# Designing a nanobody against thioredoxin

Target, thioredoxin from Enterobacterales: MNKIIELTDQNFEEQVLNSKSFFLVDFWAQWCNPCKILAPILEEISKEYSNKVIVGKLNIEENPNTAPVYSIRSIPTLLLFNNSEVLATKVGAVSKLELKEFLDENIN

Starting nanobody, numbered sequentially: QLQLVESGGGLVQAGGSMRLSCAASRNIIGYAMGWHRQAPGKQRELVAKILSGYTEYADSVKGRFTISRDNTKNTVYLQMNSLKVEDTAVYYCAANSIKDGRTYWGQGTQVTVSS

The predicted pose of the binder on its target:
């Protein structure tokens, strides 16, 4: 069973940028109520897409360096990475169906 | 620790083109790379930034300047087209580190646009 990776400023390069897999990154914070709505959806998606995408979460309060370099202006924000590049972006909490459509559209 | 060296500056006529290069002393994949400029008597300003395929530009250069990078050479470029006298400045390469949150700066290269 695949699990959601805890991302930090220290491991982001190794885990995400050097990854050979599609990588979905959720930028979140504890004060963010829409992030709480998204969290269980991400858990479901990580299981259903375990062979297609790695899912990780990065707490922007605990890891202040990563979000600014990607110009993240609101949370939750999802970035889909492939080959060290951002392939697609989704801003705001989304339904499970919307997230599946987003992933299916960008992952062949 | 990270060292940045700019090159490619010089004198150019208005309407002309110039390409600046910034060579990094090591791998730049974990850095947001950018170009800033400082005209005499003015504050340093962001010109362009590139990270993981995203680019951002100052409004004053949008459509005329293009930032790009070559990770195999650890080099970032600024292609400047349709140059104007007001583009005259010292251009600095910058790198923002994800790991340590620090900004590393080059020493700058002069660009002078004559009418």
């Amino acid at each position: 069973m695949n699990k959601i990776i805890e991302l930090t400023d220290q491991n982001f390069e190794e885990q995400v940028l050097n990854s050979k897999s599609f990588f979905l990154v959720d930028f979140w914070a504890q004060w963010c109520n829409p992030c709480k709505i998204l969290a269980p959806i991400l858990e479901e998606i990580s299981k259903e897409y375990s062979n297609k995408v790695i899912v990780g979460k990065l707490n922007i309060e605990e890891n202040p360096n990563t979000a600014p370099v990607y110009s993240i202006r609101s949370i939750p924000t999802l970035l889909l990475f492939n080959n060290s590049e951002v392939l697609a972006t989704k801003v705001g909490a989304v339904s499970k169906l919307e997230l599946k459509e987003f992933l299916d559209e960008n992952i062949n | 620790q990270l060292q940045l060296v700019e090159s490619g500056g010089g004198l150019v006529q208005a309407g002309g083109s110039m390409r600046l290069s910034c060579a990094a002393s090591r791998n730049i994949i974990g850095y947001a790379m950018g170009w800033h400029r400082q005209a005499p008597g003015k504050q340093r300003e962001l010109v362009a930034k590139i990270l993981s395929g995203y680019t951002e530009y100052a409004d004053s250069v949008k459509g005329r300047f293009t930032i790009s990078r070559d990770n195999t050479k650890n080099t970032v470029y600024l292609q400047m087209n349709s140059l104007k006298v007001e583009d005259t400045a010292v251009y600095y390469c910058a790198a923002n580190s994800i790991k340590d949150g620090r900004t590393y700066w080059g020493q700058g290269t002069q660009v002078t646009v004559s009418s």

Every structure and every effect on binding described here is computed, not measured.

## 1. S52F/Y54F/I98F

Q: What do three phenylalanines, S52F/Y54F in the binder's CDR2 and I98F in CDR3, do?

A: Predicted binding is greatly reduced. Binder S52 originally hydrogen-bonds to target Y70 and the S84 and V86 backbone, I98 rests against target D9, F12, T66 and V69, and Y54 has no steady partner. The candidate cannot be placed reliably, and no single mutation can be blamed.

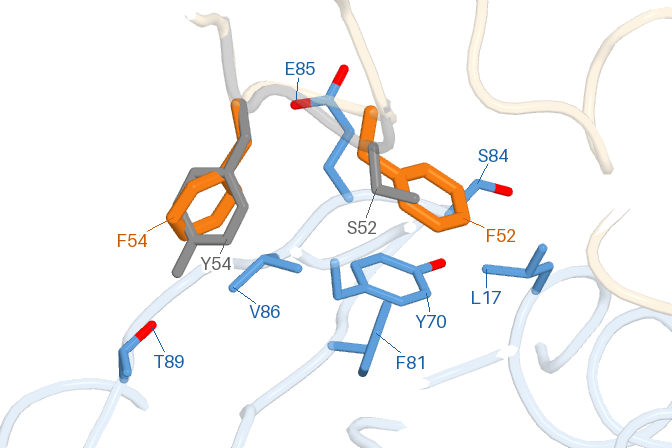
S52F/Y54F overlaid on the earlier pose near target Y70 and V86, with old side chains gray, new ones orange and target residues blue. In every panel, a dashed line is a polar contact in that particular model; a bond that most other predictions lack is treated as absent in the text.

## 2. I98W

Q: How does I98W fare alone?

A: It is predicted to be very harmful, leaving no convincing binding mode. Tryptophan is probably too bulky for isoleucine's place beside target F12, T66 and V69.

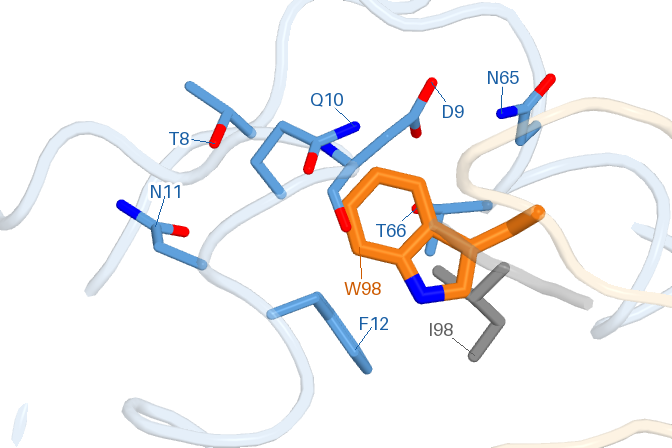
I98W overlaid on the earlier pose near target D9, F12 and T66.

## 3. S52M/E56L/I98F

Q: What about S52M/E56L/I98F, which makes CDR2 more hydrophobic?

A: This is a much poorer predicted binder, with an uncertain pose. Leucine cannot reproduce binder E56's hydrogen bond to target S71 or salt bridge to target R73. Methionine lacks serine's hydroxyl, and F98 may crowd its site.

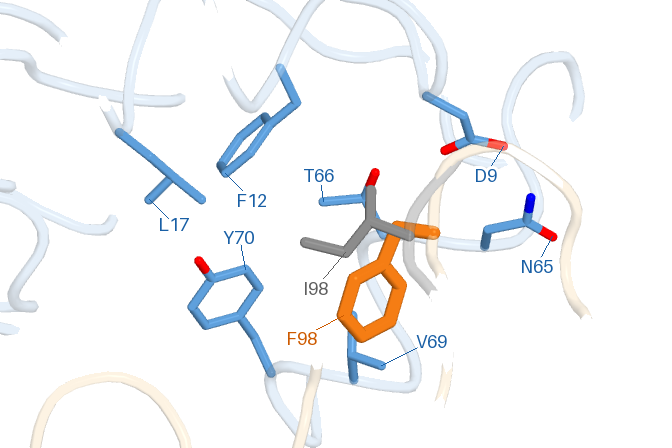
I98F overlaid on the earlier pose near target F12, T66 and V69.

## 4. G53R

Q: Does CDR2 welcome an arginine, G53R?

A: Predicted binding is reduced, so the starting design remains the current lead. Glycine only grazes target E85. Arginine might seem a natural partner for that acid, but no reliable pose emerges, and the contacts offer no explanation.

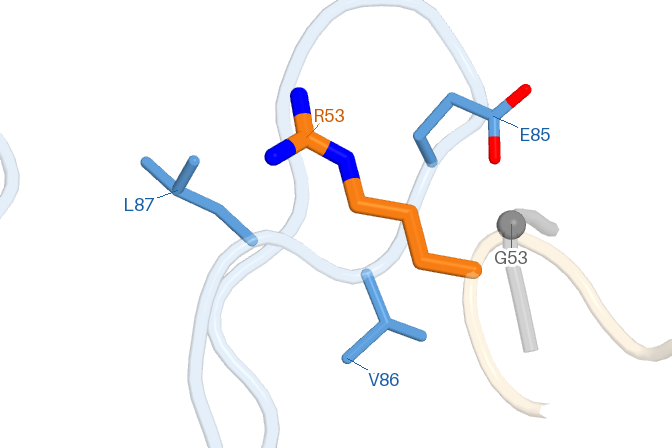
G53R beside target E85, V86 and L87.

## 5. G30A/K99R/D100T

Q: What follows from G30A in CDR1 with K99R/D100T in CDR3?

A: Predicted binding is improved, making this the current lead. Binder A30 sits against target E13, which glycine only brushed. R99 keeps a backbone hydrogen bond to target N65 and trades another, to Q10, for packing. T100, like aspartate, hardly reaches N65.

Binder I98 gains target Y70 but loses D9 and its bond to N65, while binder A32 leaves target V69. The added packing may outweigh these losses.

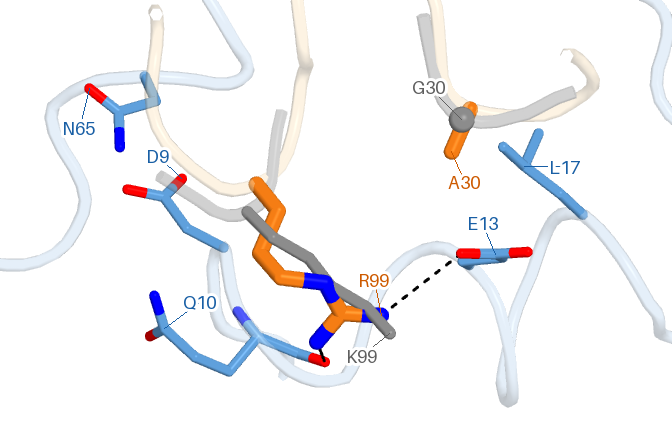
K99R and G30A near target Q10, E13 and N65.

## 6. S52K/G53R

Q: What if CDR2 takes two positive charges, S52K/G53R?

A: The pair is predicted to be helpful and is carried forward. K52 gives up serine's hydrogen bonds, lies along target E13, L17 and S84, and forms a salt bridge with E13. R53 meets target N83, S84 and E85.

Elsewhere, binder I29 loses its contacts, while A32, K49 and L51 gain target V69, the P68 backbone and L17, respectively. Since G53R was unfavorable in the starting design, its value apparently depends on the surrounding mutations.

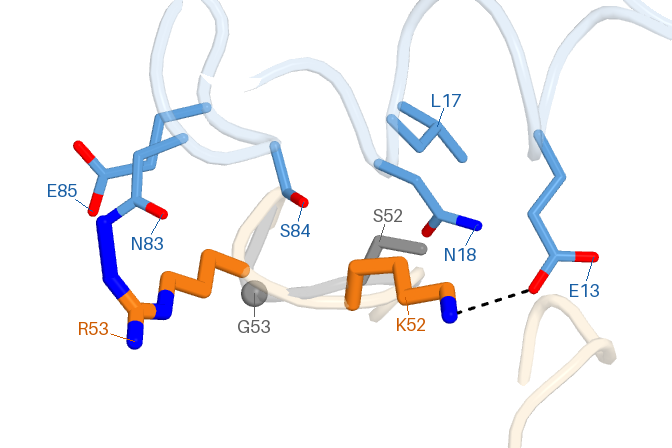
S52K/G53R near target E13, L17 and E85, with the old binder overlaid on the new pose.

## 7. K49Y/I98T/R99N

Q: How does K49Y in CDR2 combine with I98T/R99N in CDR3?

A: Predicted binding is sharply reduced, with no dependable pose. In the current lead, K49 hydrogen-bonds to the target backbone at P68 and V69, I98 packs around target T66, and R99 pairs with target E13. Losing two charges and shrinking a hydrophobic side chain could each contribute.

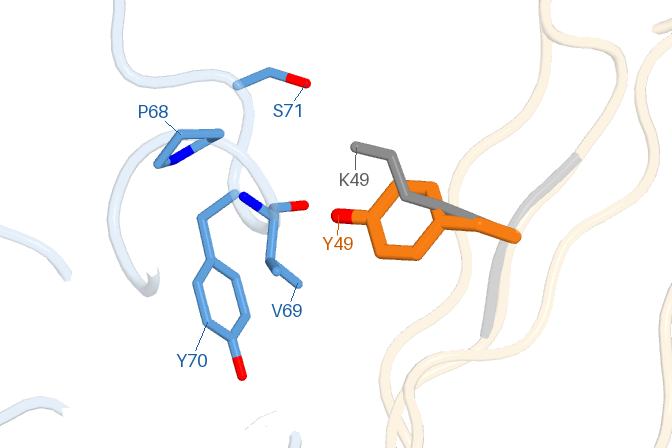
K49Y overlaid on the earlier pose near target P68 and V69.

## 8. A32V

Q: Does the small CDR1 mutation A32V matter?

A: It gives a better predicted binder, now the current lead. Both alanine and valine touch target V69, and valine's extra carbons probably fit this hydrophobic helix residue more snugly.

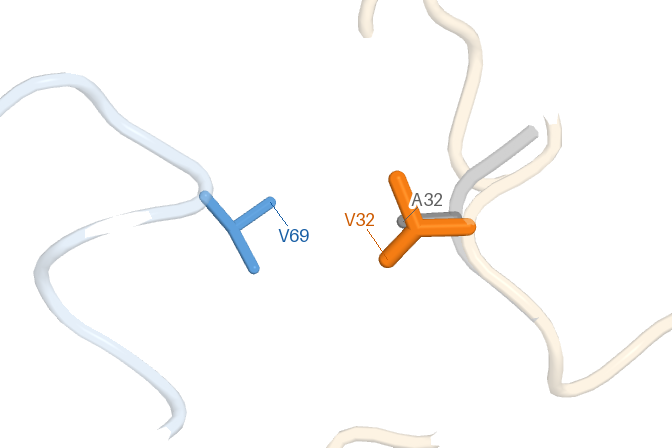
A32V beside target V69.

## 9. R53H/R99L

Q: What happens when R53H/R99L replaces an arginine in both CDR2 and CDR3?

A: The pair is predicted to be very harmful, and the pose changes. Binder R53 had a salt bridge to target E85 and a hydrogen bond to the N83 backbone, whereas histidine holds no lasting contact. L99 lies against target F12, N65 and T66, abandoning Q10 and E13. The two lost salt bridges are a plausible cause.

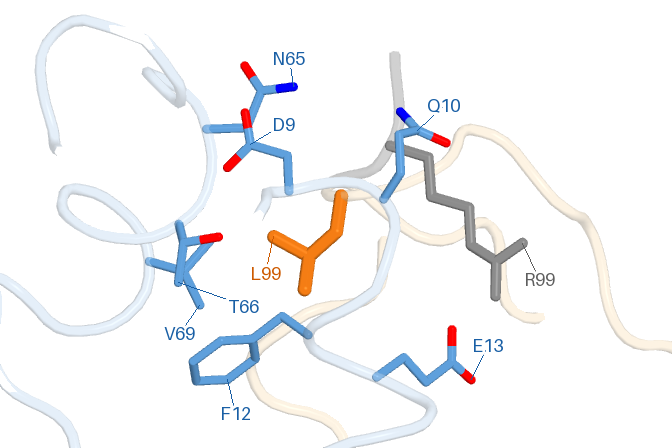
R99L near target F12, E13, N65 and T66.

## 10. Y54N

Q: Can a smaller polar residue, Y54N, serve in CDR2?

A: Predicted binding is greatly reduced, and the placement becomes unreliable. Although initially unengaged, binder Y54 rests on target Y70 and V86 in the current lead. Asparagine probably cannot cover that hydrophobic surface as a ring does.

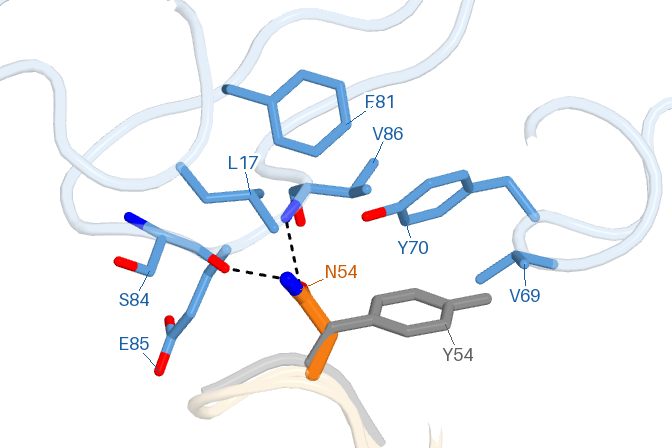
Y54N near target Y70 and V86.

## 11. A30G/K52S/Y54F

Q: What does A30G/K52S/Y54F, two reversions and a hydroxyl removed, produce?

A: A far poorer predicted binder. S52 touches target L17 and hydrogen-bonds to S84, but lacks lysine's salt bridge to E13 and bond to N18. The G30 backbone bonds to target E13, F54 trades target V86 for V69, and binder I98 loses much of its packing. The cost may be spread across loops.

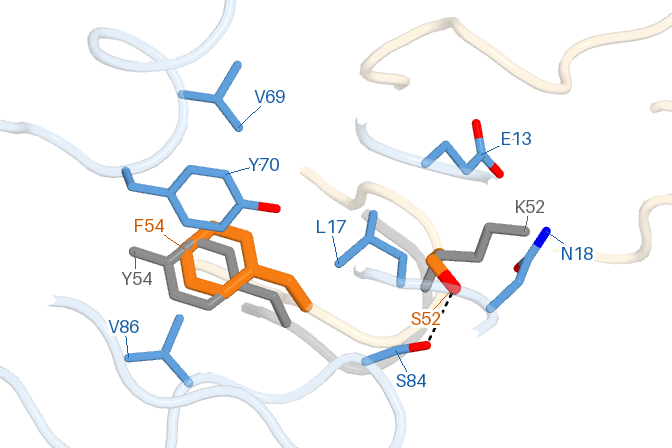
Y54F and K52S near target E13, L17 and Y70.

## 12. R53F

Q: Does an aromatic ring, R53F, suit CDR2?

A: It is predicted to be strongly harmful. Phenylalanine still touches target E85 but supplies neither the salt bridge nor the bond to N83, suggesting that bulk alone is insufficient. Binder I98 also loses target T66.

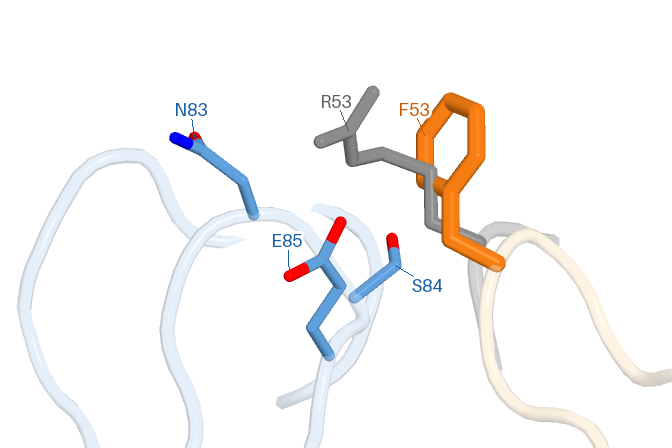
R53F beside target N83, S84 and E85.

## 13. R53G

Q: And if R53G restores the original glycine?

A: Predicted binding is much reduced. Glycine merely skims target S84, E85 and V86, and binder K52 loses target E13 and L17. Arginine therefore seems to help position its neighbor too.

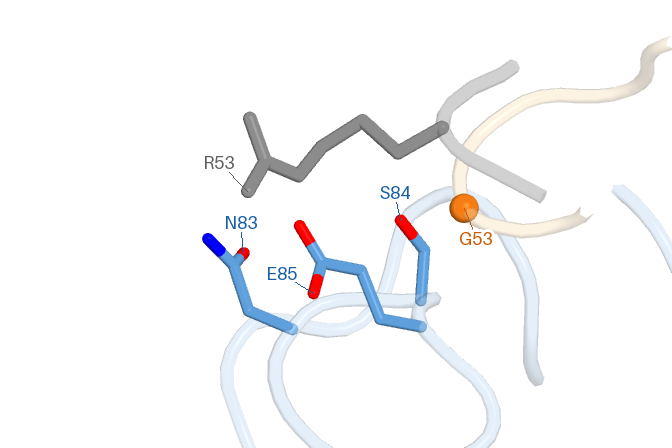
R53G beside target N83, S84 and E85.

## 14. S97F

Q: What does a ring in CDR3, S97F, change?

A: It is predicted to be harmless, with about the same binding, and is not kept. Serine scarcely reaches target N65 and phenylalanine finds no steady partner, so this position probably contributes little.

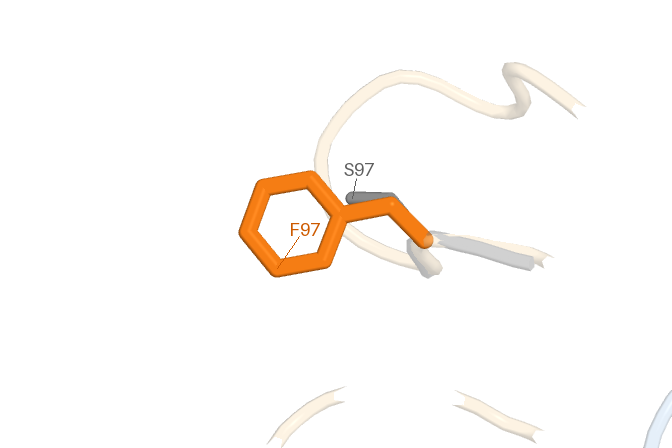
S97F, with no target residue close enough to draw.

## 15. K49L/K52A/Y54S

Q: How does CDR2 respond to K49L/K52A/Y54S?

A: The candidate is a much poorer predicted binder and has no trustworthy pose. It removes the amines that bond to target P68, V69, E13 and N18, along with the ring covering target Y70 and V86. Any of these losses could matter.

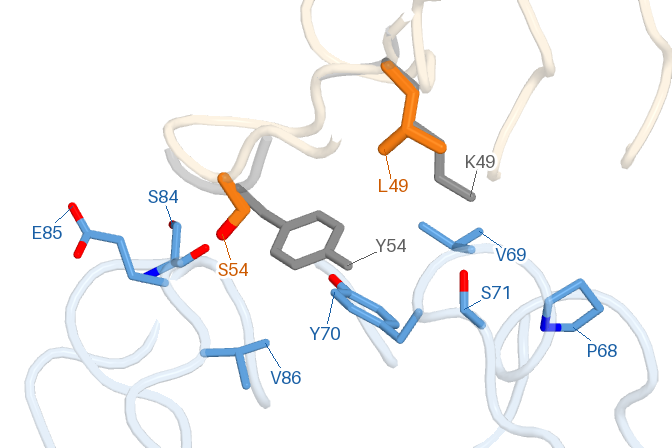
K49L and Y54S overlaid on the earlier pose near target P68, Y70 and V86.

## 16. N96Y/R99K

Q: What comes of N96Y/R99K in CDR3?

A: Predicted binding is improved, and both mutations are kept. Where asparagine had no stable contact, Y96 hydrogen-bonds to the target N65 backbone and leans on V69. K99 retains the backbone bond to target Q10 but loses the E13 salt bridge. Tyrosine's contacts may compensate, though neither mutation is tested alone.

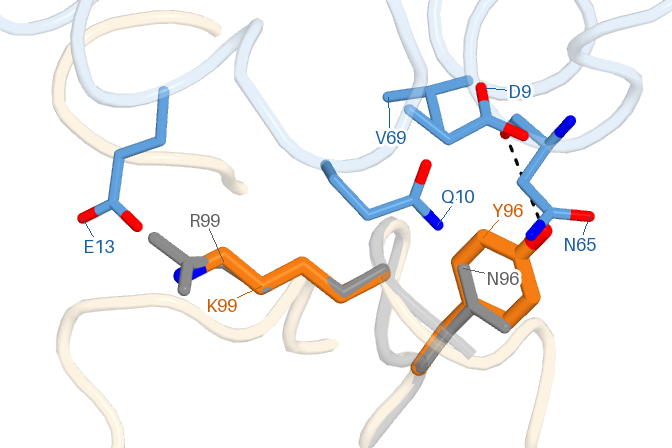
R99K and N96Y near target Q10, E13, N65 and V69.

## What this target wants

Candidate 16 is the best overall, a far better predicted binder than the start, with a confidently modelled interface. It carries G30A/A32V/S52K/G53R/N96Y/D100T.

Final sequence: QLQLVESGGGLVQAGGSMRLSCAASRNIIAYVMGWHRQAPGKQRELVAKILKRYTEYADSVKGRFTISRDNTKNTVYLQMNSLKVEDTAVYYCAAYSIKTGRTYWGQGTQVTVSS

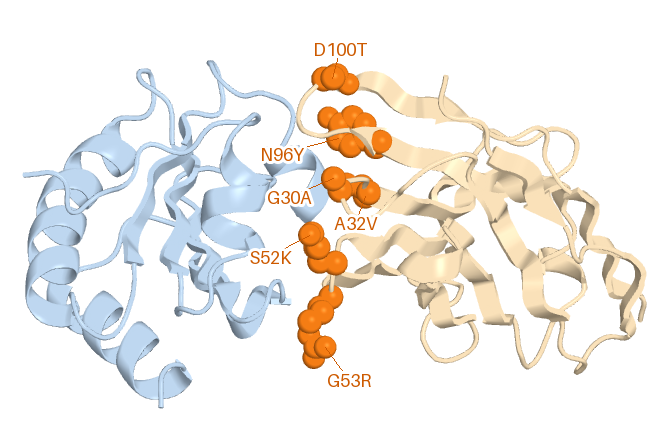
The final complex, with the target pale blue, the binder pale orange and side chains that differ from the start as orange spheres.

The predictions favor hydrophobic cover around target V69 and Y70: a compact V32, a branched I98, and aromatic Y54 and Y96 on the binder, with L51 against target L17. They also favor long, positive side chains together at binder positions 52 and 53, facing target E13 and E85. Hydrogen bonds complete the interface, from binder K49 to the target P68 and V69 backbone, E56 to target S71, and the K99 backbone to target Q10.

They argue against replacing R53 once K52 is present, shrinking Y54 or putting tryptophan at 98. Phenylalanine or threonine at 98 and removal of K49 or K52 also look unfavorable, though only combined mutations support this. Extra bulk at 97 brings no predicted gain.